An antibody Fv against an Opitutae metallo-beta-lactamase domain-containing protein

The target, possibly a single domain of this bacterial protein: MDFQPIQITQWVSDKDKLDLFGREVDVLHVPGHCPGNVAFHVPSEGWCFVGDAIFAGSIGRTDLPGGDFATLEKSIKEKLYTLPPATSLHPGHGPDTTVEREMATNPFVPA

The starting heavy and light variable domains: VH: QVQLKQSGPGLVQPGGSLSITCTVSGFSHDKYTDHWVRQSPGKGLEWLGVIFSDGSADYNTPFTSRLSINKDNSKSQVFFKMNSLQSNDTAIYYCARVDLNLGRYIYYWGQGTLVTVSA VL: DIQMTQSPVILSVSPGERVSFSCRASQSILKNLHWYQQRTNGSPRLLIKYATELVSGIPSRFSGSGSGTDFTLSINSVESEDIADYYCQQAYGYPYTFGAGTKLELK

The Fv sat on a helical stretch of the target, including Glu100, Arg101, Met103, Ala104 and Thr105, and on loops around Pro85 and Pro107. Numbering is sequential along each chain. Antibody residues are labelled heavy or light, and all others belong to the target. Every structure and binding outcome here was computed, not measured. Each round made swaps in the reference, the best design to that point, and they were kept only if the variant replaced it.

Round 1. Heavy K31R and G103S were tried together. Heavy Lys31 had hydrogen-bonded to the backbone of Tyr81 and Leu83 and rested against Pro85 and Met103, while heavy Gly103 grazed Ala111. The pair was predicted to impair binding. The arginine kept those bonds but lost Met103, and heavy Asp30 left Pro85. The serine bonded to the Ala111 backbone, and heavy Arg104 to that of Thr105. This mix of gains and losses offered no clear explanation.

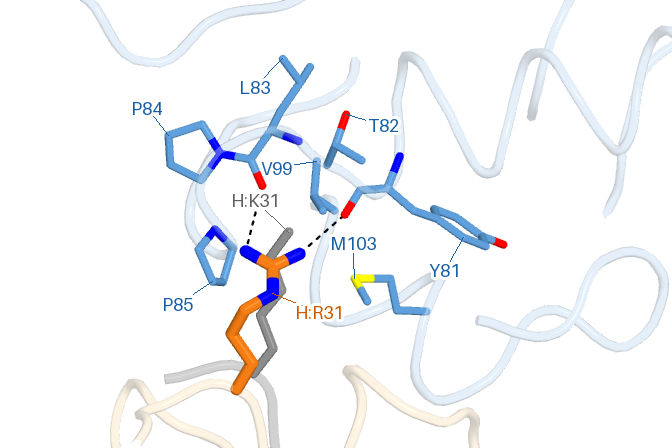
Heavy K31R near Tyr81, Leu83, Pro85 and Met103, with the old side chain gray, the new one orange and the target blue. Only one of the repeated predictions is pictured each time, with dashes for its possible hydrogen bonds; some don't hold up in repeat predictions, and the text doesn't count them.

Round 2. The swaps were heavy L100I, heavy R104L and light Y94D. Heavy Leu100 had packed against Met103 and Ala104, and light Tyr94 against Thr105. Heavy Arg104 had touched Ala104 and Thr105 and bonded to the Asn106 backbone. The variant was a far poorer predicted binder and could not be placed reliably. Disturbing several neighboring contacts on the helix may have undermined the fit.

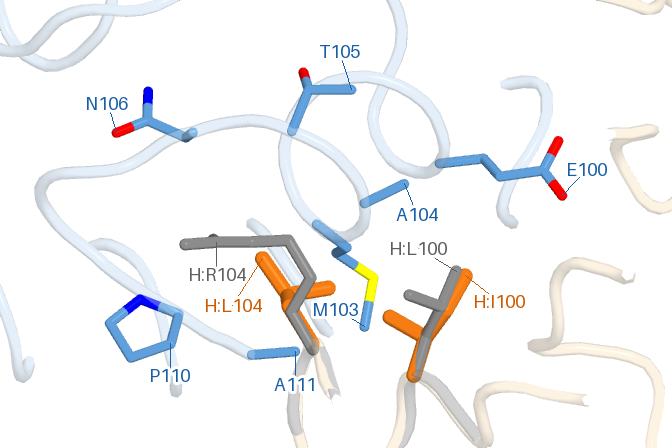
Heavy R104L and L100I overlaid on the reference pose, near Met103, Ala104, Thr105 and Asn106.

Round 3. Heavy D30V, L100V and G103P altered residues lying against Pro85, against Met103 and Ala104, and just within reach of Ala111, respectively. They were predicted to weaken binding greatly, leaving no dependable pose. Valine has less reach than leucine and proline restricts the backbone, so either might have distorted the seating of CDR-H3.

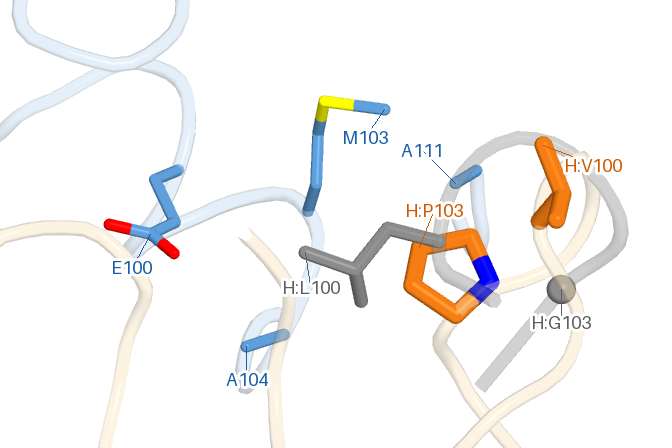
Heavy L100V and G103P superimposed on the reference pose beside Met103, Ala104 and Ala111.

Round 4. Heavy K31R alone revisited the lysine that bonded to the Tyr81 and Leu83 backbone. Predicted binding was essentially unchanged. Arginine added a backbone bond to Thr82 but lost Met103, and heavy Asp30 again left Pro85. The trade seemed even, suggesting that the decline in round 1 involved the serine or the pairing.

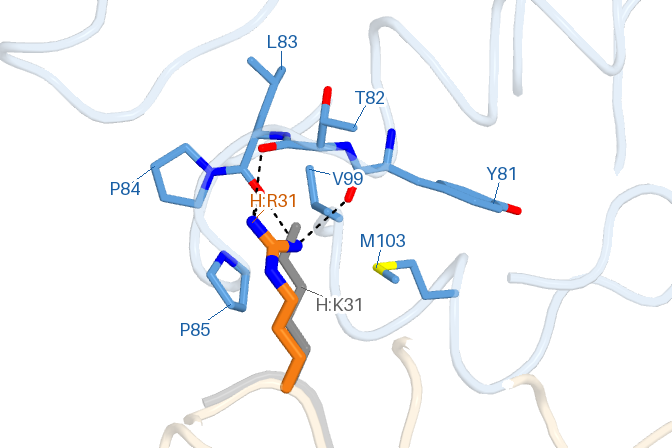
Heavy K31R beside the loop from Tyr81 to Pro85.

Round 5. Light Y92F removed the hydroxyl from a ring resting on Pro107. The variant was a comparable predicted binder. Phenylalanine made the same contact, so the ring, which suits proline's nonpolar face, was probably the useful part.

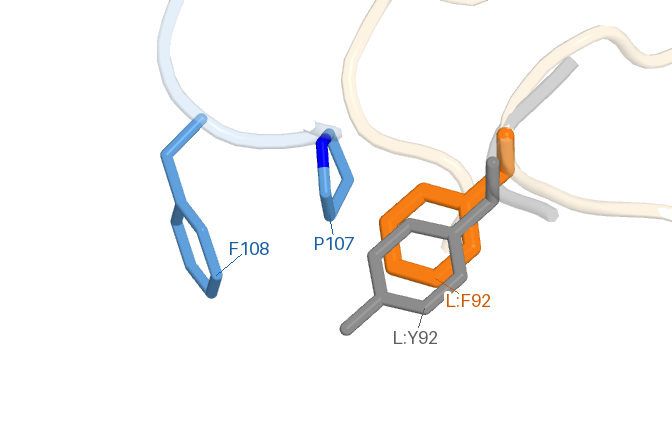
Light Y92F next to Pro107 and Phe108.

Round 6. Heavy G103R and R104S accompanied light L30H. The glycine had brushed Ala111, the arginine had spanned Ala104 to Asn106, and the leucine had lain against Phe108. Together they were predicted to impair binding severely, and no credible complex emerged. Crowding from the new arginine or a more polar partner for Phe108 could have contributed.

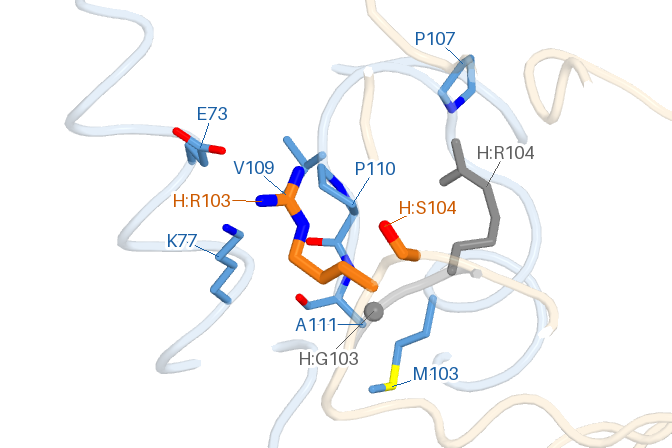
Heavy R104S and G103R laid over the reference pose, with Met103, Pro107, Pro110 and Ala111.

Round 7. Heavy F52H, S56E and L100I came next. Heavy Phe52 had covered Glu100 and Arg101, heavy Ser56 had skimmed Arg101, and heavy Leu100 had met Met103 and Ala104. The result was a much poorer predicted binder with an uncertain placement. Two hydrophobic contacts on the helix had changed at once, which may have outweighed any attraction between the glutamate and Arg101.

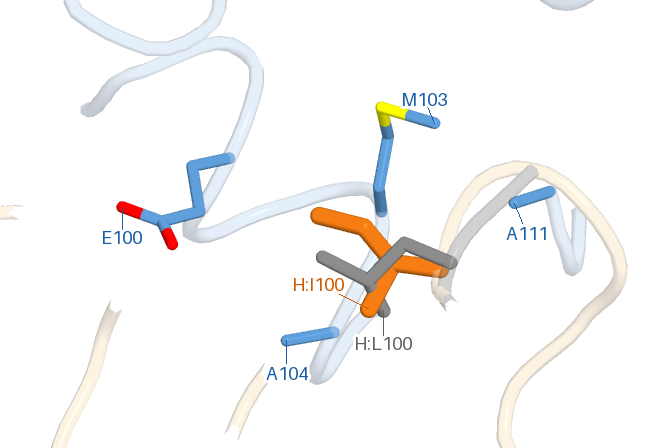
Heavy L100I overlaid on the reference pose near Glu100, Met103 and Ala104.

Round 8. Heavy K31N shortened the residue bonding to Tyr81 and Leu83, and heavy S56T enlarged one at the edge of Arg101. Predicted binding stayed about level. Asparagine kept only its Pro85 contact, threonine remained marginal, and heavy Asp30 left Pro85. Meanwhile heavy Arg104 gained Pro110 and a Thr105 backbone bond, and heavy Asp54 no longer sat close to the like-charged Glu100. These shifts may have offset the losses.

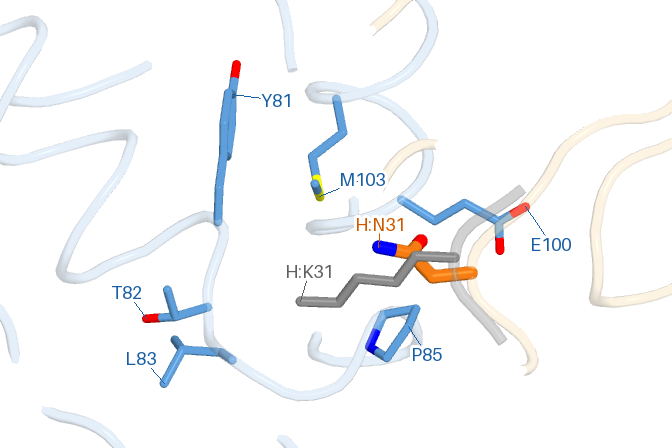
Heavy K31N facing Tyr81, Leu83, Pro85 and Met103.

Round 9. Heavy K31R, at the Tyr81 loop, and light Y92F, on Pro107, were joined by light Y96W, where tyrosine had only grazed Ala104. This combination was predicted to improve binding and became the reference. Arginine bonded to the backbone from Tyr81 to Leu83, phenylalanine stayed on Pro107, and light Asn32 now packed there too. Tryptophan still hardly reached Ala104. Since the other swaps were neutral singly, it may have helped indirectly, but it was never tested alone.

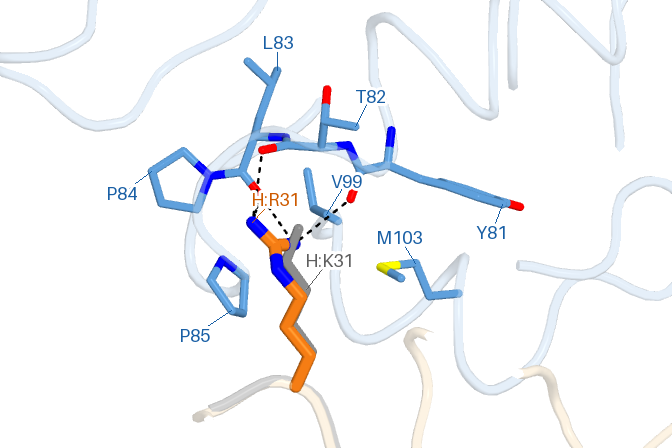
Heavy K31R alongside Tyr81, Thr82, Leu83 and Pro85.

Round 10. Heavy F52Q and L100F were combined with light N32G. The heavy residues had together covered Glu100, Arg101, Met103 and Ala104, and light Asn32 had held Pro107 by packing and a backbone bond. The swaps were predicted to weaken binding sharply, and the pose became unreliable. Losing one ring, forcing in another and deleting the asparagine side chain were all plausible causes.

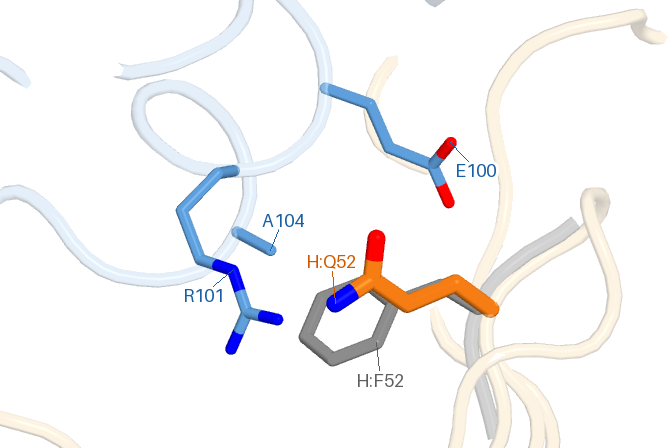
Heavy F52Q superimposed on the reference pose by Glu100, Arg101 and Ala104.

Round 11. Heavy L100N and R104S put small polar residues where leucine had met Met103 and Ala104 and arginine had reached from Ala104 to Asn106. This was a poorer predicted binder. Asparagine packed only on Ala104, and serine scarcely reached Met103 and Ala104. Thinner coverage of this nonpolar patch was the likely cost.

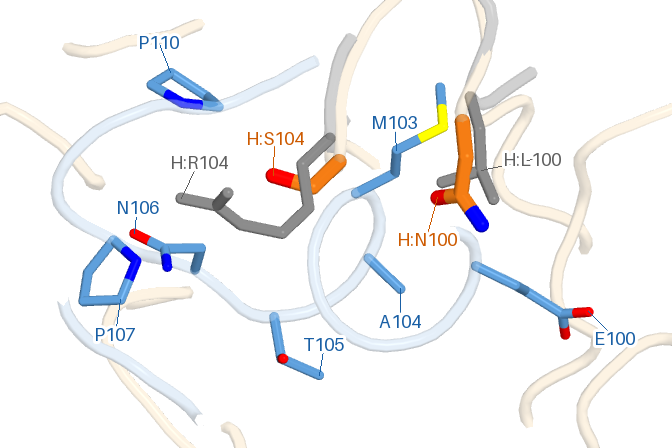
Heavy R104S and L100N near Met103, Ala104, Thr105 and Asn106.

Round 12. Heavy R104N alone replaced the arginine that touched Ala104 and Thr105 and bonded to Asn106. It was predicted to strengthen binding and was carried forward. Asparagine gave up Thr105 and Asn106 but packed against Ala104 and bonded to its backbone. A compact neutral amide may have fitted here better than a long, flexible cation.

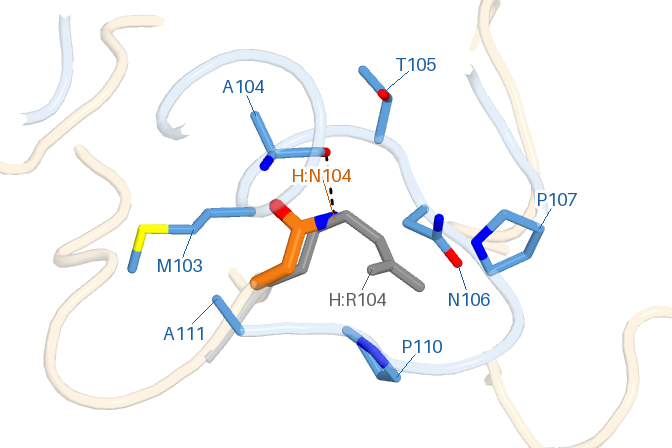
Heavy R104N beside Ala104, Thr105 and Asn106.

Round 13. Heavy S28T and Y105S changed residues without lasting target contacts, and heavy G103S changed one that brushed Ala111. The variant was a better predicted binder and became the reference. The new residues made no firmer contacts, but light Tyr50 gained a bond to the Ala111 backbone while heavy Asn104 lost its bond to Ala104. An adjustment of CDR-H3 was a possible cause, and the contrast with round 1 suggested that the effect of G103S depended on context.

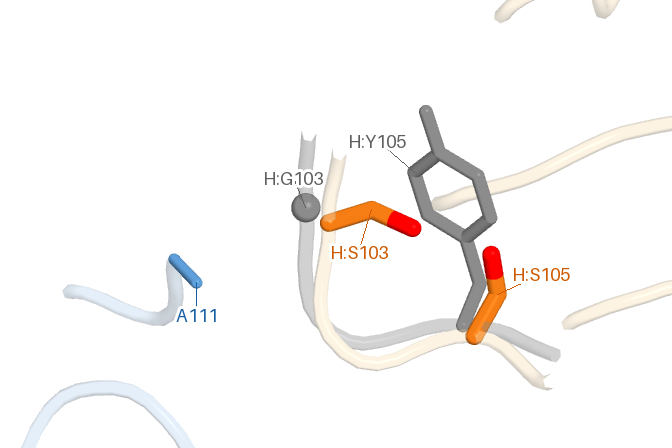
Heavy G103S and Y105S, shown with Ala111.

Round 14. The swaps were heavy R31S, S53G and N104K. The arginine had engaged Tyr81, Leu83 and Pro85, the serine had bonded to Glu100 through both backbone and side chain, and the asparagine had rested on Ala104. They were predicted to impair binding greatly. Heavy Ser31 merely skimmed Pro85, glycine kept only the backbone bond, and light Tyr50 lost its Ala111 bond. Lysine stayed on Ala104 and bonded to Asn106, as arginine once had, and heavy Phe52 gained Thr105. The lost hydrogen bonds or the restored long cation may have been responsible.

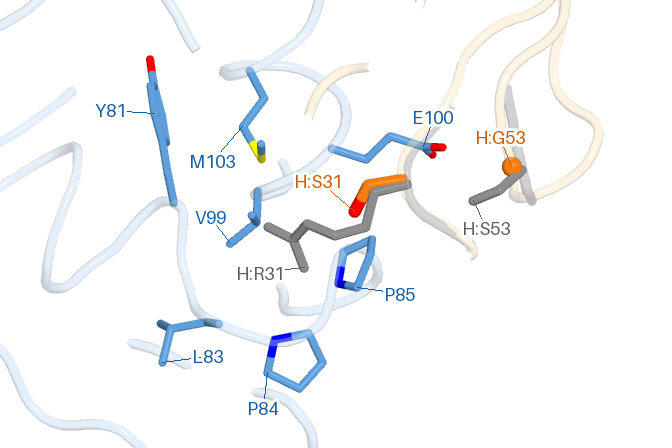
Heavy R31S and S53G near Tyr81, Leu83, Pro85 and Glu100.

Round 15. Heavy R31S again replaced the arginine at the Tyr81 loop, this time with heavy L102V, whose leucine had grazed Ala111. Predicted binding changed little. Serine only brushed Pro85 and Met103, and valine remained peripheral. The arginine's bonds thus appeared dispensable, which pointed toward S53G or N104K in round 14.

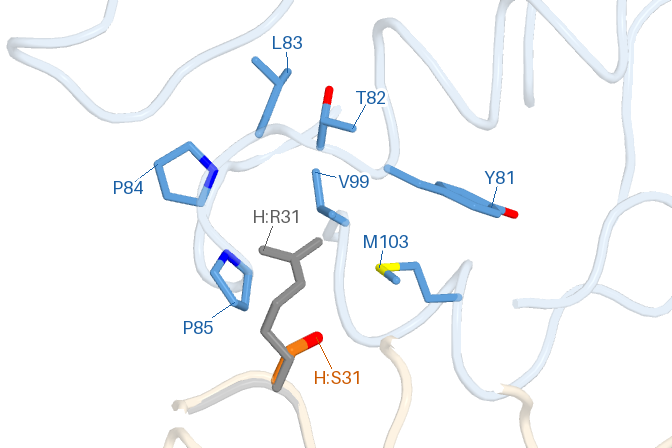
Heavy R31S opposite Tyr81, Leu83, Pro85 and Met103.

Round 16. Heavy F52K replaced the ring on Glu100 and Arg101, and heavy D54G removed an aspartate at the fringe of Glu100. The variant was a far poorer predicted binder, with no trustworthy pose. Lysine would sacrifice a flat packing surface and bring positive charge near Arg101, though the glycine might also have loosened CDR-H2.

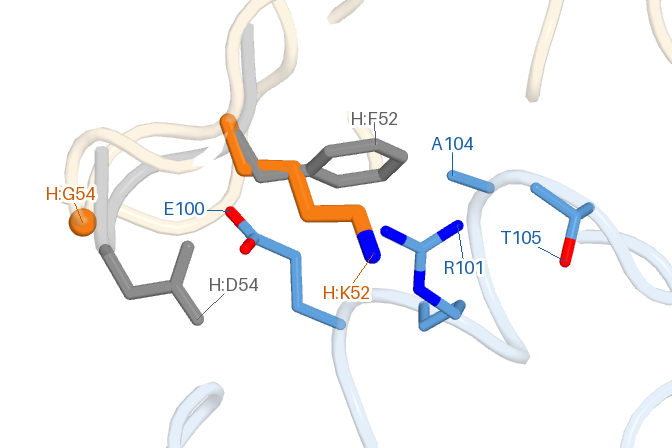
Heavy F52K and D54G laid over the reference pose, near Glu100, Arg101, Ala104 and Thr105.

Round 17. Heavy H29S changed a residue with no persistent target contact, and heavy Y32E one that only skimmed Glu100. The pair was predicted to improve binding and was adopted. Serine stayed clear of the target and glutamate remained marginal, so the contacts did not explain the gain.

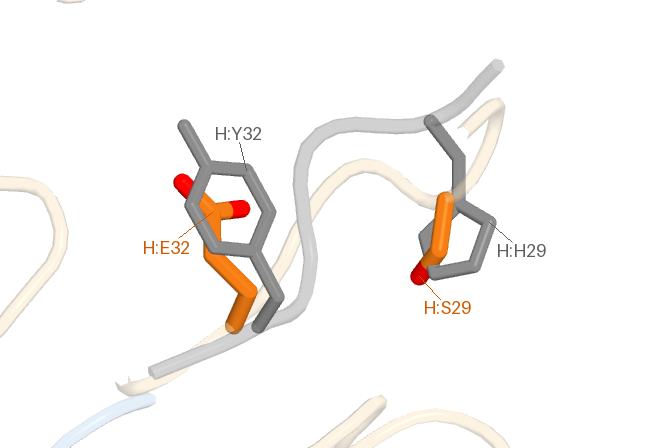
Heavy Y32E and H29S, with no target residue near enough to draw.

Round 18. Heavy E32Y and S103G restored the original residues at the margins of Glu100 and Ala111, while heavy N101D changed one with no steady contact. They were predicted to weaken binding substantially. Their own contacts were unchanged, but light Tyr50 lost its Ala111 bond. That bond had appeared in the round that introduced heavy Ser103, hinting at indirect support, although no swap was isolated.

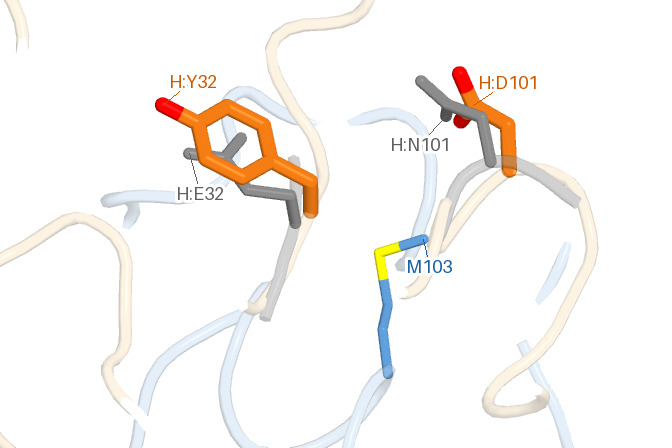
Heavy E32Y and N101D, shown with Met103.

The best design came from round 17 and was a far better predicted binder than the start, with a confidently modelled interface. It carried heavy S28T, H29S, K31R, Y32E, G103S, R104N and Y105S, plus light Y92F and Y96W.

Its sequences: VH: QVQLKQSGPGLVQPGGSLSITCTVSGFTSDRETDHWVRQSPGKGLEWLGVIFSDGSADYNTPFTSRLSINKDNSKSQVFFKMNSLQSNDTAIYYCARVDLNLSNSIYYWGQGTLVTVSA VL: DIQMTQSPVILSVSPGERVSFSCRASQSILKNLHWYQQRTNGSPRLLIKYATELVSGIPSRFSGSGSGTDFTLSINSVESEDIADYYCQQAFGYPWTFGAGTKLELK

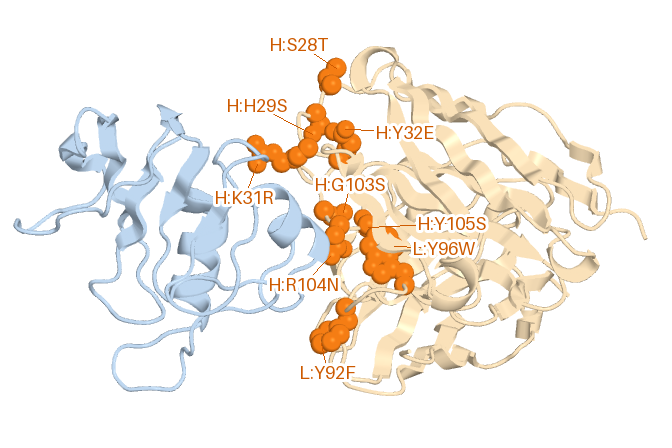
The final complex, with the target pale blue, the binder pale orange and side chains differing from the start as orange spheres.

Against this target, the predictions favor hydrophobic cover for the helix, supplied by heavy Phe52 on Arg101 and Thr105 and heavy Leu100 on Glu100, Met103 and Ala104. Every variant replacing either was a poorer predicted binder, though each also carried other swaps. Around them, the models placed a small hydrogen-bond donor, heavy Ser53, at Glu100, an acid, heavy Asp58, at Arg101, and light Tyr94 on Thr105.

The target's terminal loop suited rings and nonpolar side chains, with light Phe92 (or tyrosine) on Pro107, light Leu30 on Phe108 and light Tyr50 on Pro110 and Ala111. Light Asn32 and Tyr50 also bonded to its backbone. Nearby, light Lys31 formed a salt bridge with Glu73, despite lying close to Lys77.

The predictions prefer asparagine to arginine at heavy 104, the only gain traced to a single swap, and tolerate short or long polar residues at heavy 31. They favor keeping the peripheral swaps in the combinations in which they arrived. They argue against replacing heavy Phe52 or Leu100, even conservatively, against pairing the loss of the heavy Ser53 hydroxyl with a long cation at heavy 104, and against disturbing several helix contacts at once.